User: What surface of the target does this binder cover? The target is a DUF937 domain-containing protein from Acetobacter, and the binder is a 65-residue miniprotein.
Target sequence: MTASTTEQLNSVMTKAADTLTAATTDTSGLFSALVQYLEHNGNTGEHELRQNAQIHGLHDQVKQWEQERRPAATTEDVVTKLLPAHAIETLAKQSGLSEKATIKALTGVLPAACHKDHADGKSA
Starting binder: SSLPDLIAEAATLVDNFEAEMMRIWADAAAGESPELMHRRLMRARRKFLPKFTKVMKKIIKKMNQ

This is the structural model for those sequences.
Amino acid sequence: MTASTTEQLNSVMTKAADTLTAATTDTSGLFSALVQYLEHNGNTGEHELRQNAQIHGLHDQVKQWEQERRPAATTEDVVTKLLPAHAIETLAKQSGLSEKATIKALTGVLPAACHKDHADGKSA
Amino acid sequence: SSLPDLIAEAATLVDNFEAEMMRIWADAAAGESPELMHRRLMRARRKFLPKFTKVMKKIIKKMNQ
Repeated sequence: MTASTTEQLNSVMTKAADTLTAATTDTSGLFSALVQYLEHNGNTGEHELRQNAQIHGLHDQVKQWEQERRPAATTEDVVTKLLPAHAIETLAKQSGLSEKATIKALTGVLPAACHKDHADGKSA
Repeated sequence: SSLPDLIAEAATLVDNFEAEMMRIWADAAAGESPELMHRRLMRARRKFLPKFTKVMKKIIKKMNQ
């Protein structure tokens, strides 16, 4: 037997609780926090993101996000490669989300934040 | 419905709610107003909770048999 009925139910309940918490948290706050992180101290977060993108072979992916108006969501693996653990911890704290929920939300939020950050910095 | 089927139904409801939430977040990140994002999240939650509660009541009843 792979998983008991009790274990399966607990998994569903945990995911429901995490999703409800994420849905009741101000997700515009996560987006704002991420943009502020990228721009902090003369774009320190943006520089770190670009360095991590280069290290992990994701530079072209980030460039696509910057250029697309509605970039597709990415994966949790990509989020954790591009954002260091301390950044994820800070974003989770500022958003009122668990780290697990923050990583899930960042799969959609990070690509869009890269687009907005690029557009705001370049369209002036 | 069997207990495993009910749990699968509950899991599907949660997965669908998460997917809708992710779409709403992506639209907000792409420039949709914070007010519209909030209304869409509240609507999604209002649709999810009664359905999930109904399935959970069936699960509890089945567990008590």

Advisor: Mostly a greasy stripe along the target's helices, running from L9 through V12, M13, A16 and L20 to A23, with F31 further along. Charged residues flank it: K15, K104 and R70. The binder lays two helices on this surface. From helix 1, I7 packs on the target's Q8 and L9, and F17 on T19, L20 and A23. From helix 2, F52 packs on V12, M13 and A16, and M56 on L9 and M13. Every effect discussed here rests on how a structure prediction model rates the interface, so structures and outcomes alike are computed, not measured.

User: Start with L3→H + V14→N, both on helix 1. L3 packs on the target's T5, and V14 on its K15 and A16. What happens when both turn polar?

Advisor: The predicted effect is negative, so the starting design stays the running best. The model does not settle on a reliable arrangement, which leaves no new contacts to read. A likely reason is that polar side chains suit these packing positions less well, but the pair can't be split.

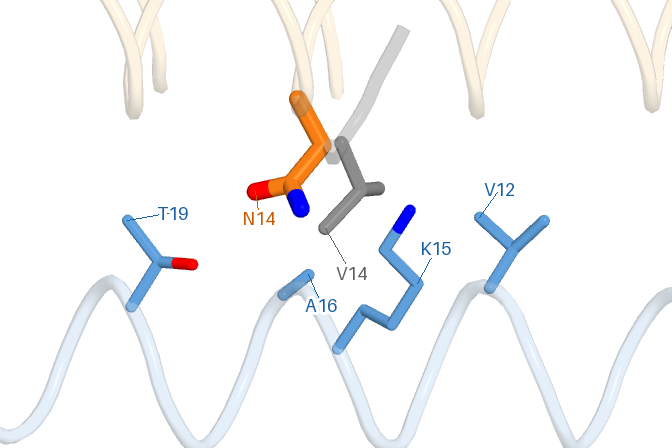
V14→N on the binder, near the target's V12, K15, A16 and T19, with the old side chain gray, the new one orange and the target's residues blue. The close-ups each come from a single predicted structure, whose polar contacts are dashed; some don't hold up in repeat predictions, and the text doesn't count them.

User: Next candidate: M22→Y + R45→T. M22, on helix 1, packs on the target's K104 and A105. R45, on helix 2, packs on L20 and T24.

Advisor: A predicted gain, and both changes are carried forward. Y22 now packs on the target's A73 and G108, while T45 keeps T24 but lets go of L20. Tyrosine's broad aromatic ring may help at this edge, though nothing here separates its share from that of T45.

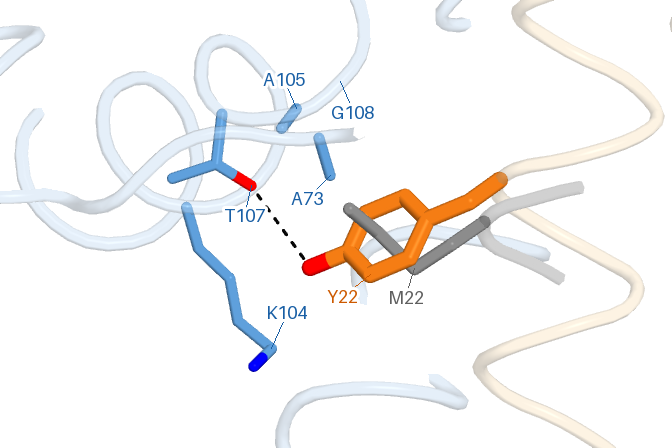
M22→Y on the binder, with the target's A73, K104, A105, T107 and G108.

User: Now a single change on the new running best: A29→D, near the end of helix 1. The alanine packs on the target's F31. Does a negative charge work there?

Advisor: The prediction says no: a plain loss, and A29 stays. D29 still touches F31, but W25 of the binder loses its packing on the target's V109. Probably a charged side chain is a poor partner for a phenylalanine ring.

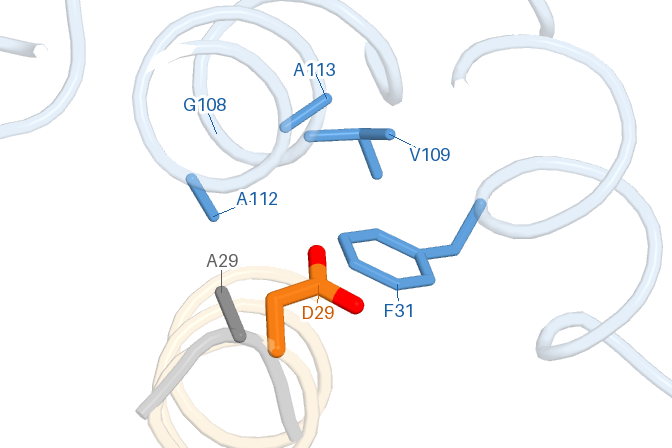
A29→D on the binder, with the target's F31, G108, V109, A112 and A113.

User: What about more bulk, with V14→I + L41→W? V14 still sits on the target's K15 and A16. L41, on helix 2, only brushes A23 and T27.

Advisor: This one brings a large predicted loss, and the running best is unchanged. The binding pose is too uncertain to say what I14 or W41 would touch. The contacts therefore don't explain the result, and it can't be pinned on either change.

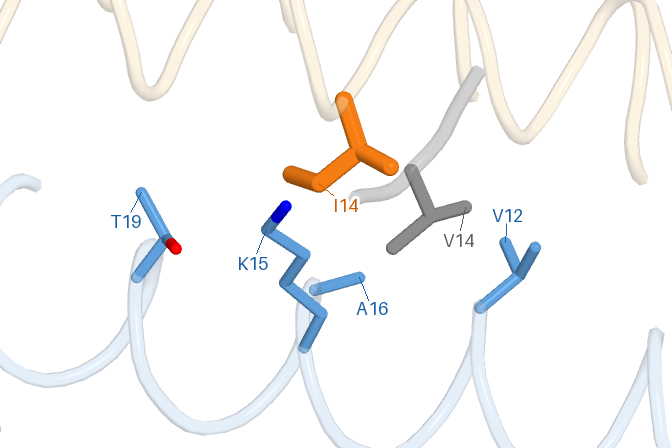
V14→I on the binder, with the target's V12, K15, A16 and T19.

User: And a small trim, I59→V? That residue is near the end of helix 2 and packs on the target's L9.

Advisor: The predicted effect is neutral, so the change isn't carried forward. V59 keeps the packing on L9. Valine is slightly smaller but just as greasy, which may be why so little changes.

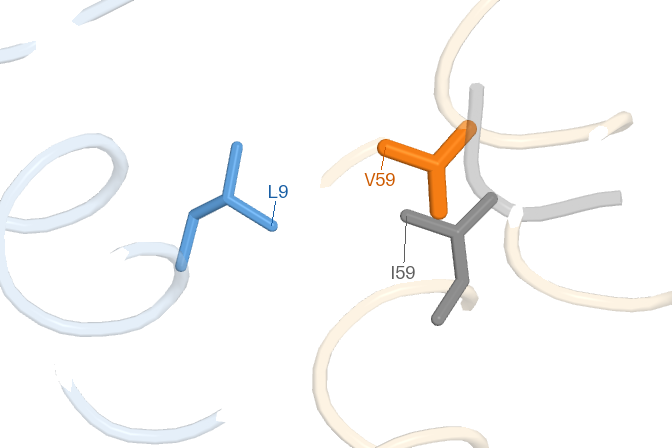
I59→V on the binder, with the target's L9.

User: At the other end of the stripe, consider I7→R + A26→G, both on helix 1. I7 packs on the target's Q8 and L9, while A26 lightly touches R70 and A112.

Advisor: The predicted effect is negative, and neither change is kept. No dependable placement comes out, so the new contacts are unknown. Arginine's charge is likely a poor match for L9, but glycine at 26 could also contribute.

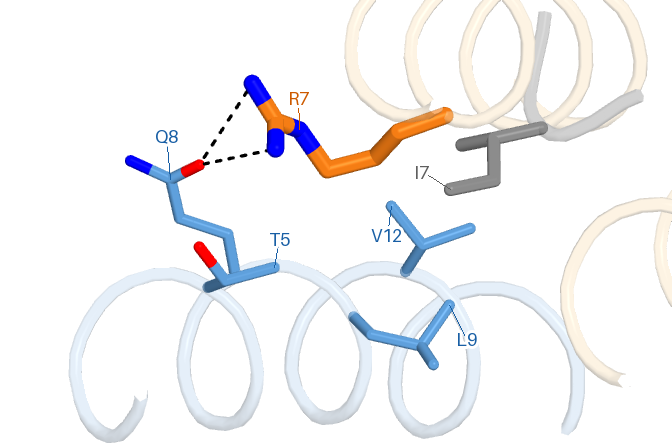
I7→R on the binder, with the target's T5, Q8, L9 and V12.

User: D15 on helix 1 forms a salt bridge with the target's K15. What does D15→P do on its own?

Advisor: It gives a predicted loss, and D15 stays. The model can't place the altered binder reliably. Proline has no charge to offer K15 and tends to disrupt a helix, so either property could be behind the result.

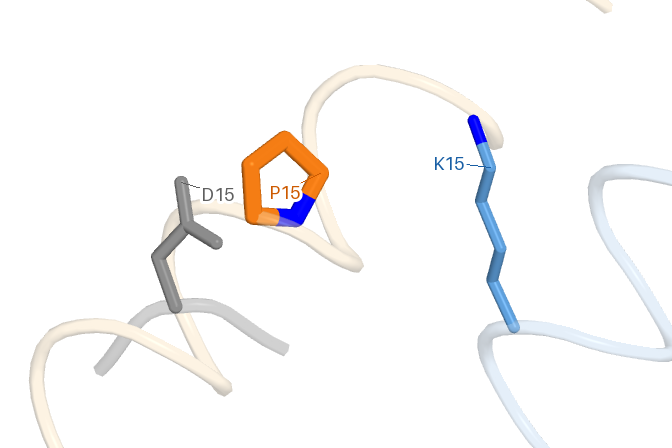
D15→P on the binder, with the target's K15.

User: The next candidate adds two charges to helix 1: A19→D + W25→R. A19 has no lasting contact with the target. W25 packs on its A22, T27 and V109 and hydrogen-bonds to T27. Is giving up that tryptophan costly?

Advisor: Not in this pairing. There is a large predicted gain, and both changes enter the running best. D19 forms salt bridges with the target's R69 and R70, while R25 forms one with D26 and packs on F31. The pose shifts as well: E18 trades its salt bridge with K15 for one with R70, D15 loses K15, and Y22 swaps G108 for R69. Pairing opposite charges is the likely reason, but the two changes aren't separated.

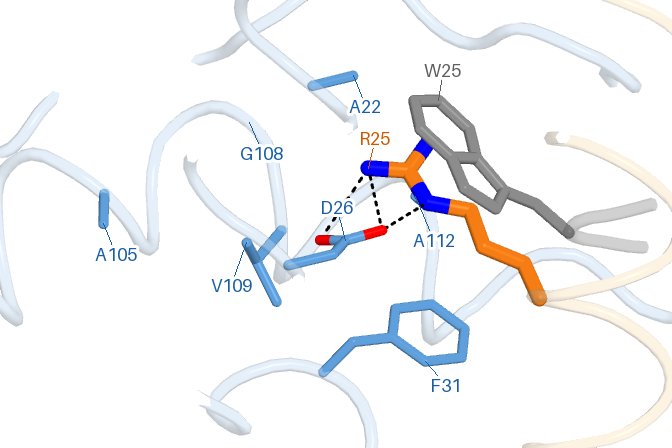
W25→R on the binder, with the target's A22, D26, F31, A105, G108, V109 and A112.

User: Back to the end of helix 2, with I59→H + M63→F. I59 packs on the target's L9, and M63 on its M1 and L9.

Advisor: No real change is predicted, and the running best stands. H59 still packs on L9, but F63 finds no stable partner, and the binder's H38 loses its packing on T27. Since contacts disappear at little predicted cost, this end of the binder may matter less.

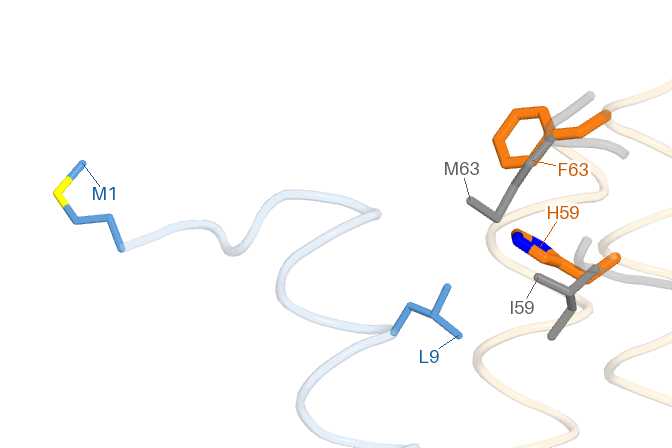
I59→H and M63→F on the binder, with the target's M1 and L9.

User: Try F17→M + A29→F on helix 1. F17 packs on the target's T19 and L20, and A29 lies loosely against F31, V35 and E39.

Advisor: The predicted effect is strongly negative, so both originals stay. F29 does pack on the target's F31 and A112, but M17 keeps only T19. The pose moves too: D15 regains its salt bridge with K15, while E18 loses R70 and D19 loses R69. The missing L20 contact and the weakened charge pairing may both count, and the blame can't be assigned to one change.

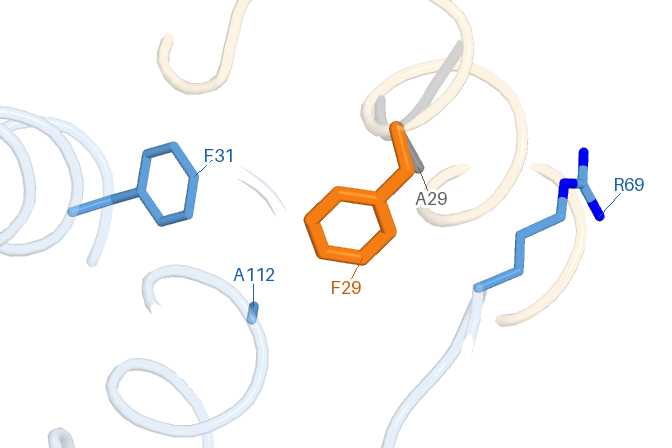
A29→F, with the old binder laid onto the new pose, and the target's F31, R69 and A112.

User: Could grease replace charge, as in E18→L + R25→L? E18 packs on the target's T19 and pairs with R70. R25 pairs with D26 and packs on F31.

Advisor: A large predicted loss follows, and neither leucine is kept. L18 packs on the target's T19 and K104, while L25 has only slight contact with T27, A105 and V109. In the shifted pose D15 pairs with K15 and F17 reaches A23, but D19 loses R69, and Y22 loses both R69 and a hydrogen bond to H115. The likely reason is that leucine can't form the salt bridges made by E18 and R25.

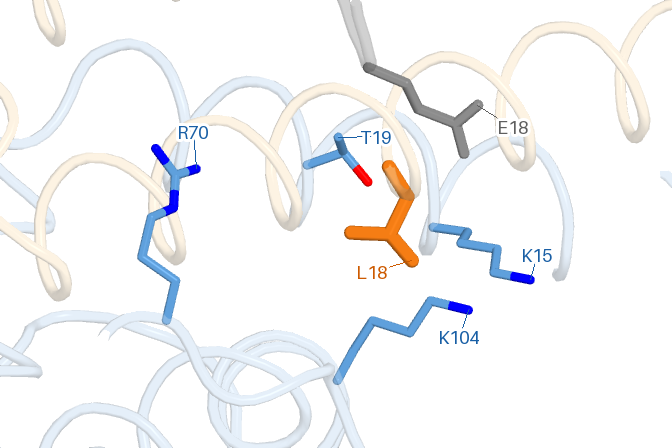
E18→L on the binder, with the target's K15, T19, R70 and K104.

User: The next candidate touches both helices: A10→L + F52→I. A10 just meets the target's V12, and F52 packs on V12, M13 and A16.

Advisor: The predicted effect is negative, and the running best holds. L10 now packs on V12, but I52 has only a faint contact with A16. Elsewhere, D15 and E18 pair with K15 and F17 gains A23, while F17 loses L20, Y22 loses a hydrogen bond to D117, and M37 loses D26. Isoleucine is smaller than phenylalanine, which probably explains the thinner packing at 52, though L10 may also play a part.

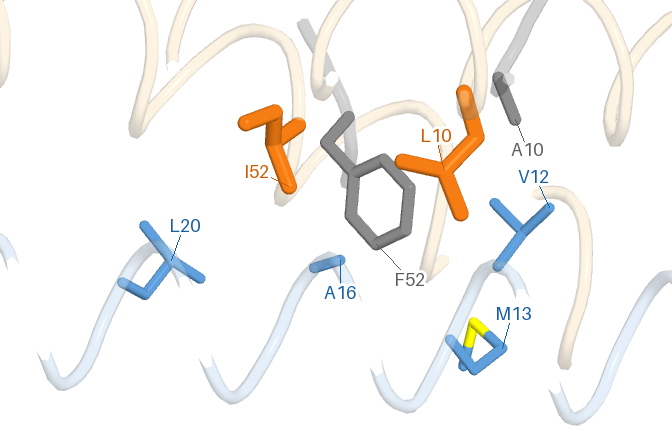
A10→L and F52→I on the binder, with the target's V12, M13, A16 and L20.

User: What if V14 shrinks while a charge goes in further along, with V14→A + A28→K? V14 packs on the target's K15 and A16, and A28 on its F31.

Advisor: A large predicted loss, and neither change is adopted. The placement is again too doubtful to read contacts from. Alanine offers less to pack with and lysine brings a charge to F31, so either could plausibly hurt.

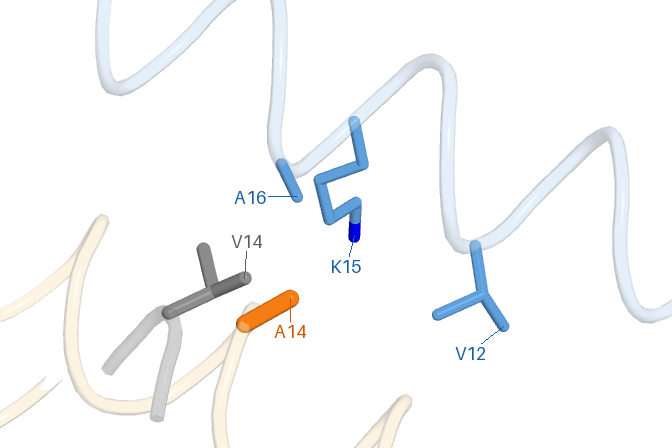
V14→A on the binder, with the target's V12, K15 and A16.

User: And F17→E + M56→F? F17 packs on the target's T19 and L20, and M56, on helix 2, on its L9 and M13.

Advisor: The prediction turns sharply negative, and F17 and M56 remain. No trustworthy pose emerges. Glutamate's charge is an unlikely fit against L20, but F56 comes along with it, so the cause isn't isolated.

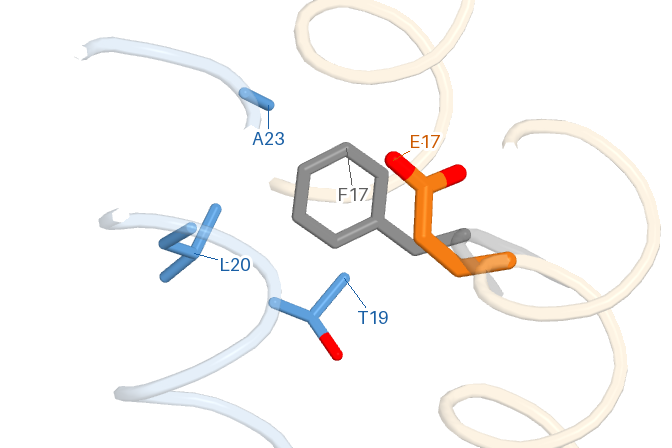
F17→E on the binder, with the target's T19, L20 and A23.

User: Now D19→I + A26→G. D19 has salt bridges with the target's R69 and R70, and A26 barely meets D117.

Advisor: It costs a lot in the prediction, so D19 and A26 stay. Neither I19 nor G26 holds a lasting contact with the target. The pose shifts: D15 and E18 pair with K15 and F17 gains A23, while E18 loses R70 and Y22 loses R69. Isoleucine can't pair with the arginines, a likely reason, though G26 is a second suspect.

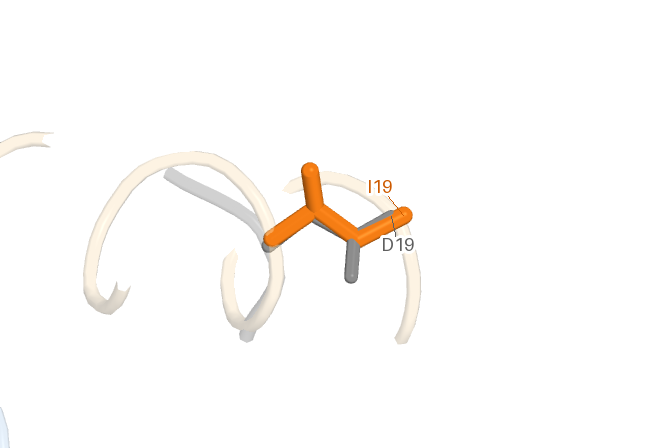
D19→I, with the old binder laid onto the new pose and no target residue close enough to be drawn.

User: Position 29 again, alone this time: A29→L. The alanine has only light contact with the target's F31, V35 and E39.

Advisor: A large predicted gain, and L29 joins the running best. It packs on the target's F31, A113 and H115. Around it, D15 and E18 form salt bridges with K15 and F17 gains A23, while D19 gives up R69 but keeps R70, and Y22 loses R69. The likely reason is that leucine adds greasy surface without a charge.

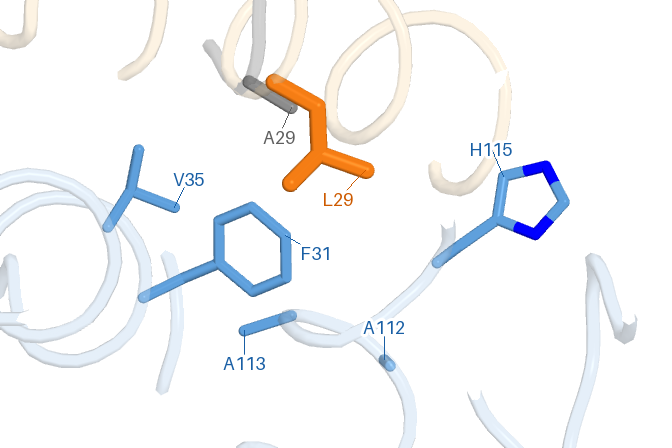
A29→L on the binder, with the target's F31, V35, A112, A113 and H115.

User: With L29 in place, what about A11→E + Y22→N? A11 grazes the target's V12, and Y22 packs on its R70.

Advisor: The predicted effect is strongly negative, and the running best keeps A11 and Y22. E11 packs on V12 and N22 still packs on R70, but D19 loses its salt bridge with R70. That lost pairing may be part of the reason, though the contacts don't show which change causes it.

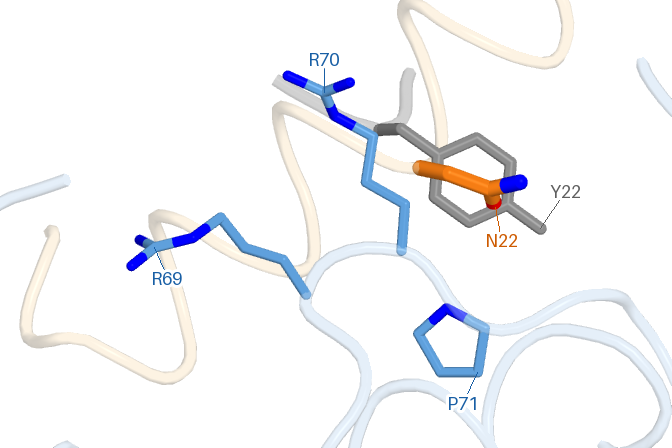
Y22→N on the binder, with the target's R69, R70 and P71.

User: Would an aromatic residue do at 25, in R25→Y + M37→L? R25 pairs with the target's D26 and packs on F31. M37, on helix 2, packs on the same two residues.

Advisor: A large predicted loss, so R25 and M37 stay. Y25 hydrogen-bonds to the backbone of the target's A22 and packs on T27 and A105, while L37 merely skims T27. In the shifted pose L41 gains A23, but E18, D19 and Y22 all lose R70. Tyrosine lacks the charge to pair with D26, a likely factor that can't be separated from the change at 37.

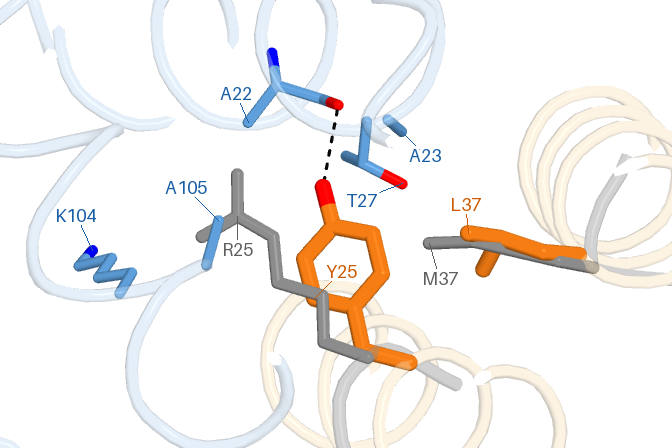
R25→Y and M37→L, with the old binder laid onto the new pose, and the target's A22, A23, T27, K104 and A105.

User: One more pair of charges: A28→E + L41→K. A28 packs on the target's F31, and L41 on its D26.

Advisor: The predicted effect is heavily negative, and neither change is carried forward. The model gives no clear pose. A charge at 28 may sit badly against F31, but no contacts are available to confirm that or to judge K41.

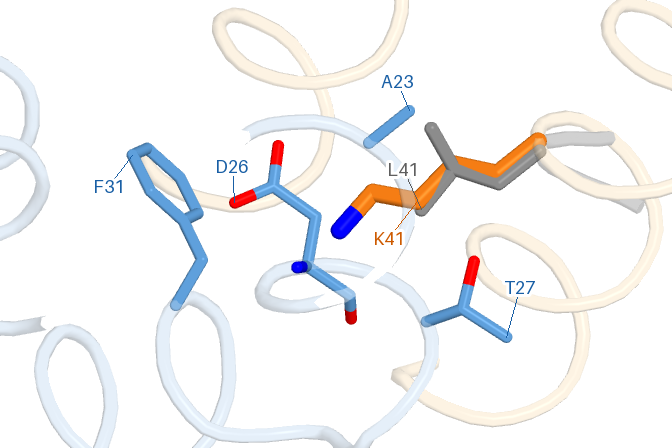
L41→K, with the variant laid onto the earlier design's pose, and the target's A23, D26, T27 and F31.

User: So which design stands at the end?

Advisor: The one carrying M22→Y, R45→T, A19→D, W25→R and A29→L, with a large predicted gain over the start.
Final binder: SSLPDLIAEAATLVDNFEDEMYRIRADALAGESPELMHRRLMRATRKFLPKFTKVMKKIIKKMNQ

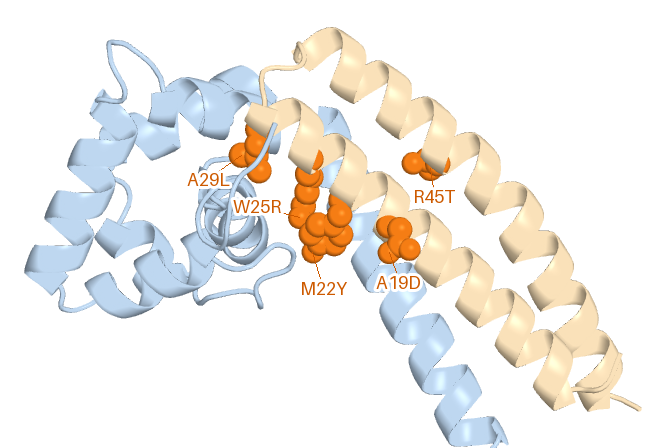
The whole final complex, target pale blue and binder pale orange, with the side chains that differ from the start as orange spheres.

User: What does this target want from a binder?

Advisor: The predictions favor a greasy core with charges placed around it. Along the stripe from L9 to A23, they favor I7, V14 and F17 on helix 1 and F52 and M56 on helix 2. Every replacement tried at these five positions comes with a predicted loss, but always alongside a second change, so the evidence for each is suggestive. Position 59 is more forgiving: valine alone is neutral.

Around the core, opposite charges are favored: D15 and E18 toward the target's K15, E18 and D19 toward R70, and R25 toward D26. Replacing R25 with leucine or tyrosine, or D19 with isoleucine, goes with a large predicted loss, again in pairs.

Position 29 gives the clearest lesson, because two changes there were tried alone. Leucine, packing on F31, A113 and H115, brings a large predicted gain, and aspartate a loss. Phenylalanine also fares badly, but only together with F17→M.

As for what to avoid, the predictions speak against proline at 15, tested alone, and a negative charge at 29. With less certainty, they also disfavor charges at 7, 17 and 28. Whether any of these designs really binds remains unknown.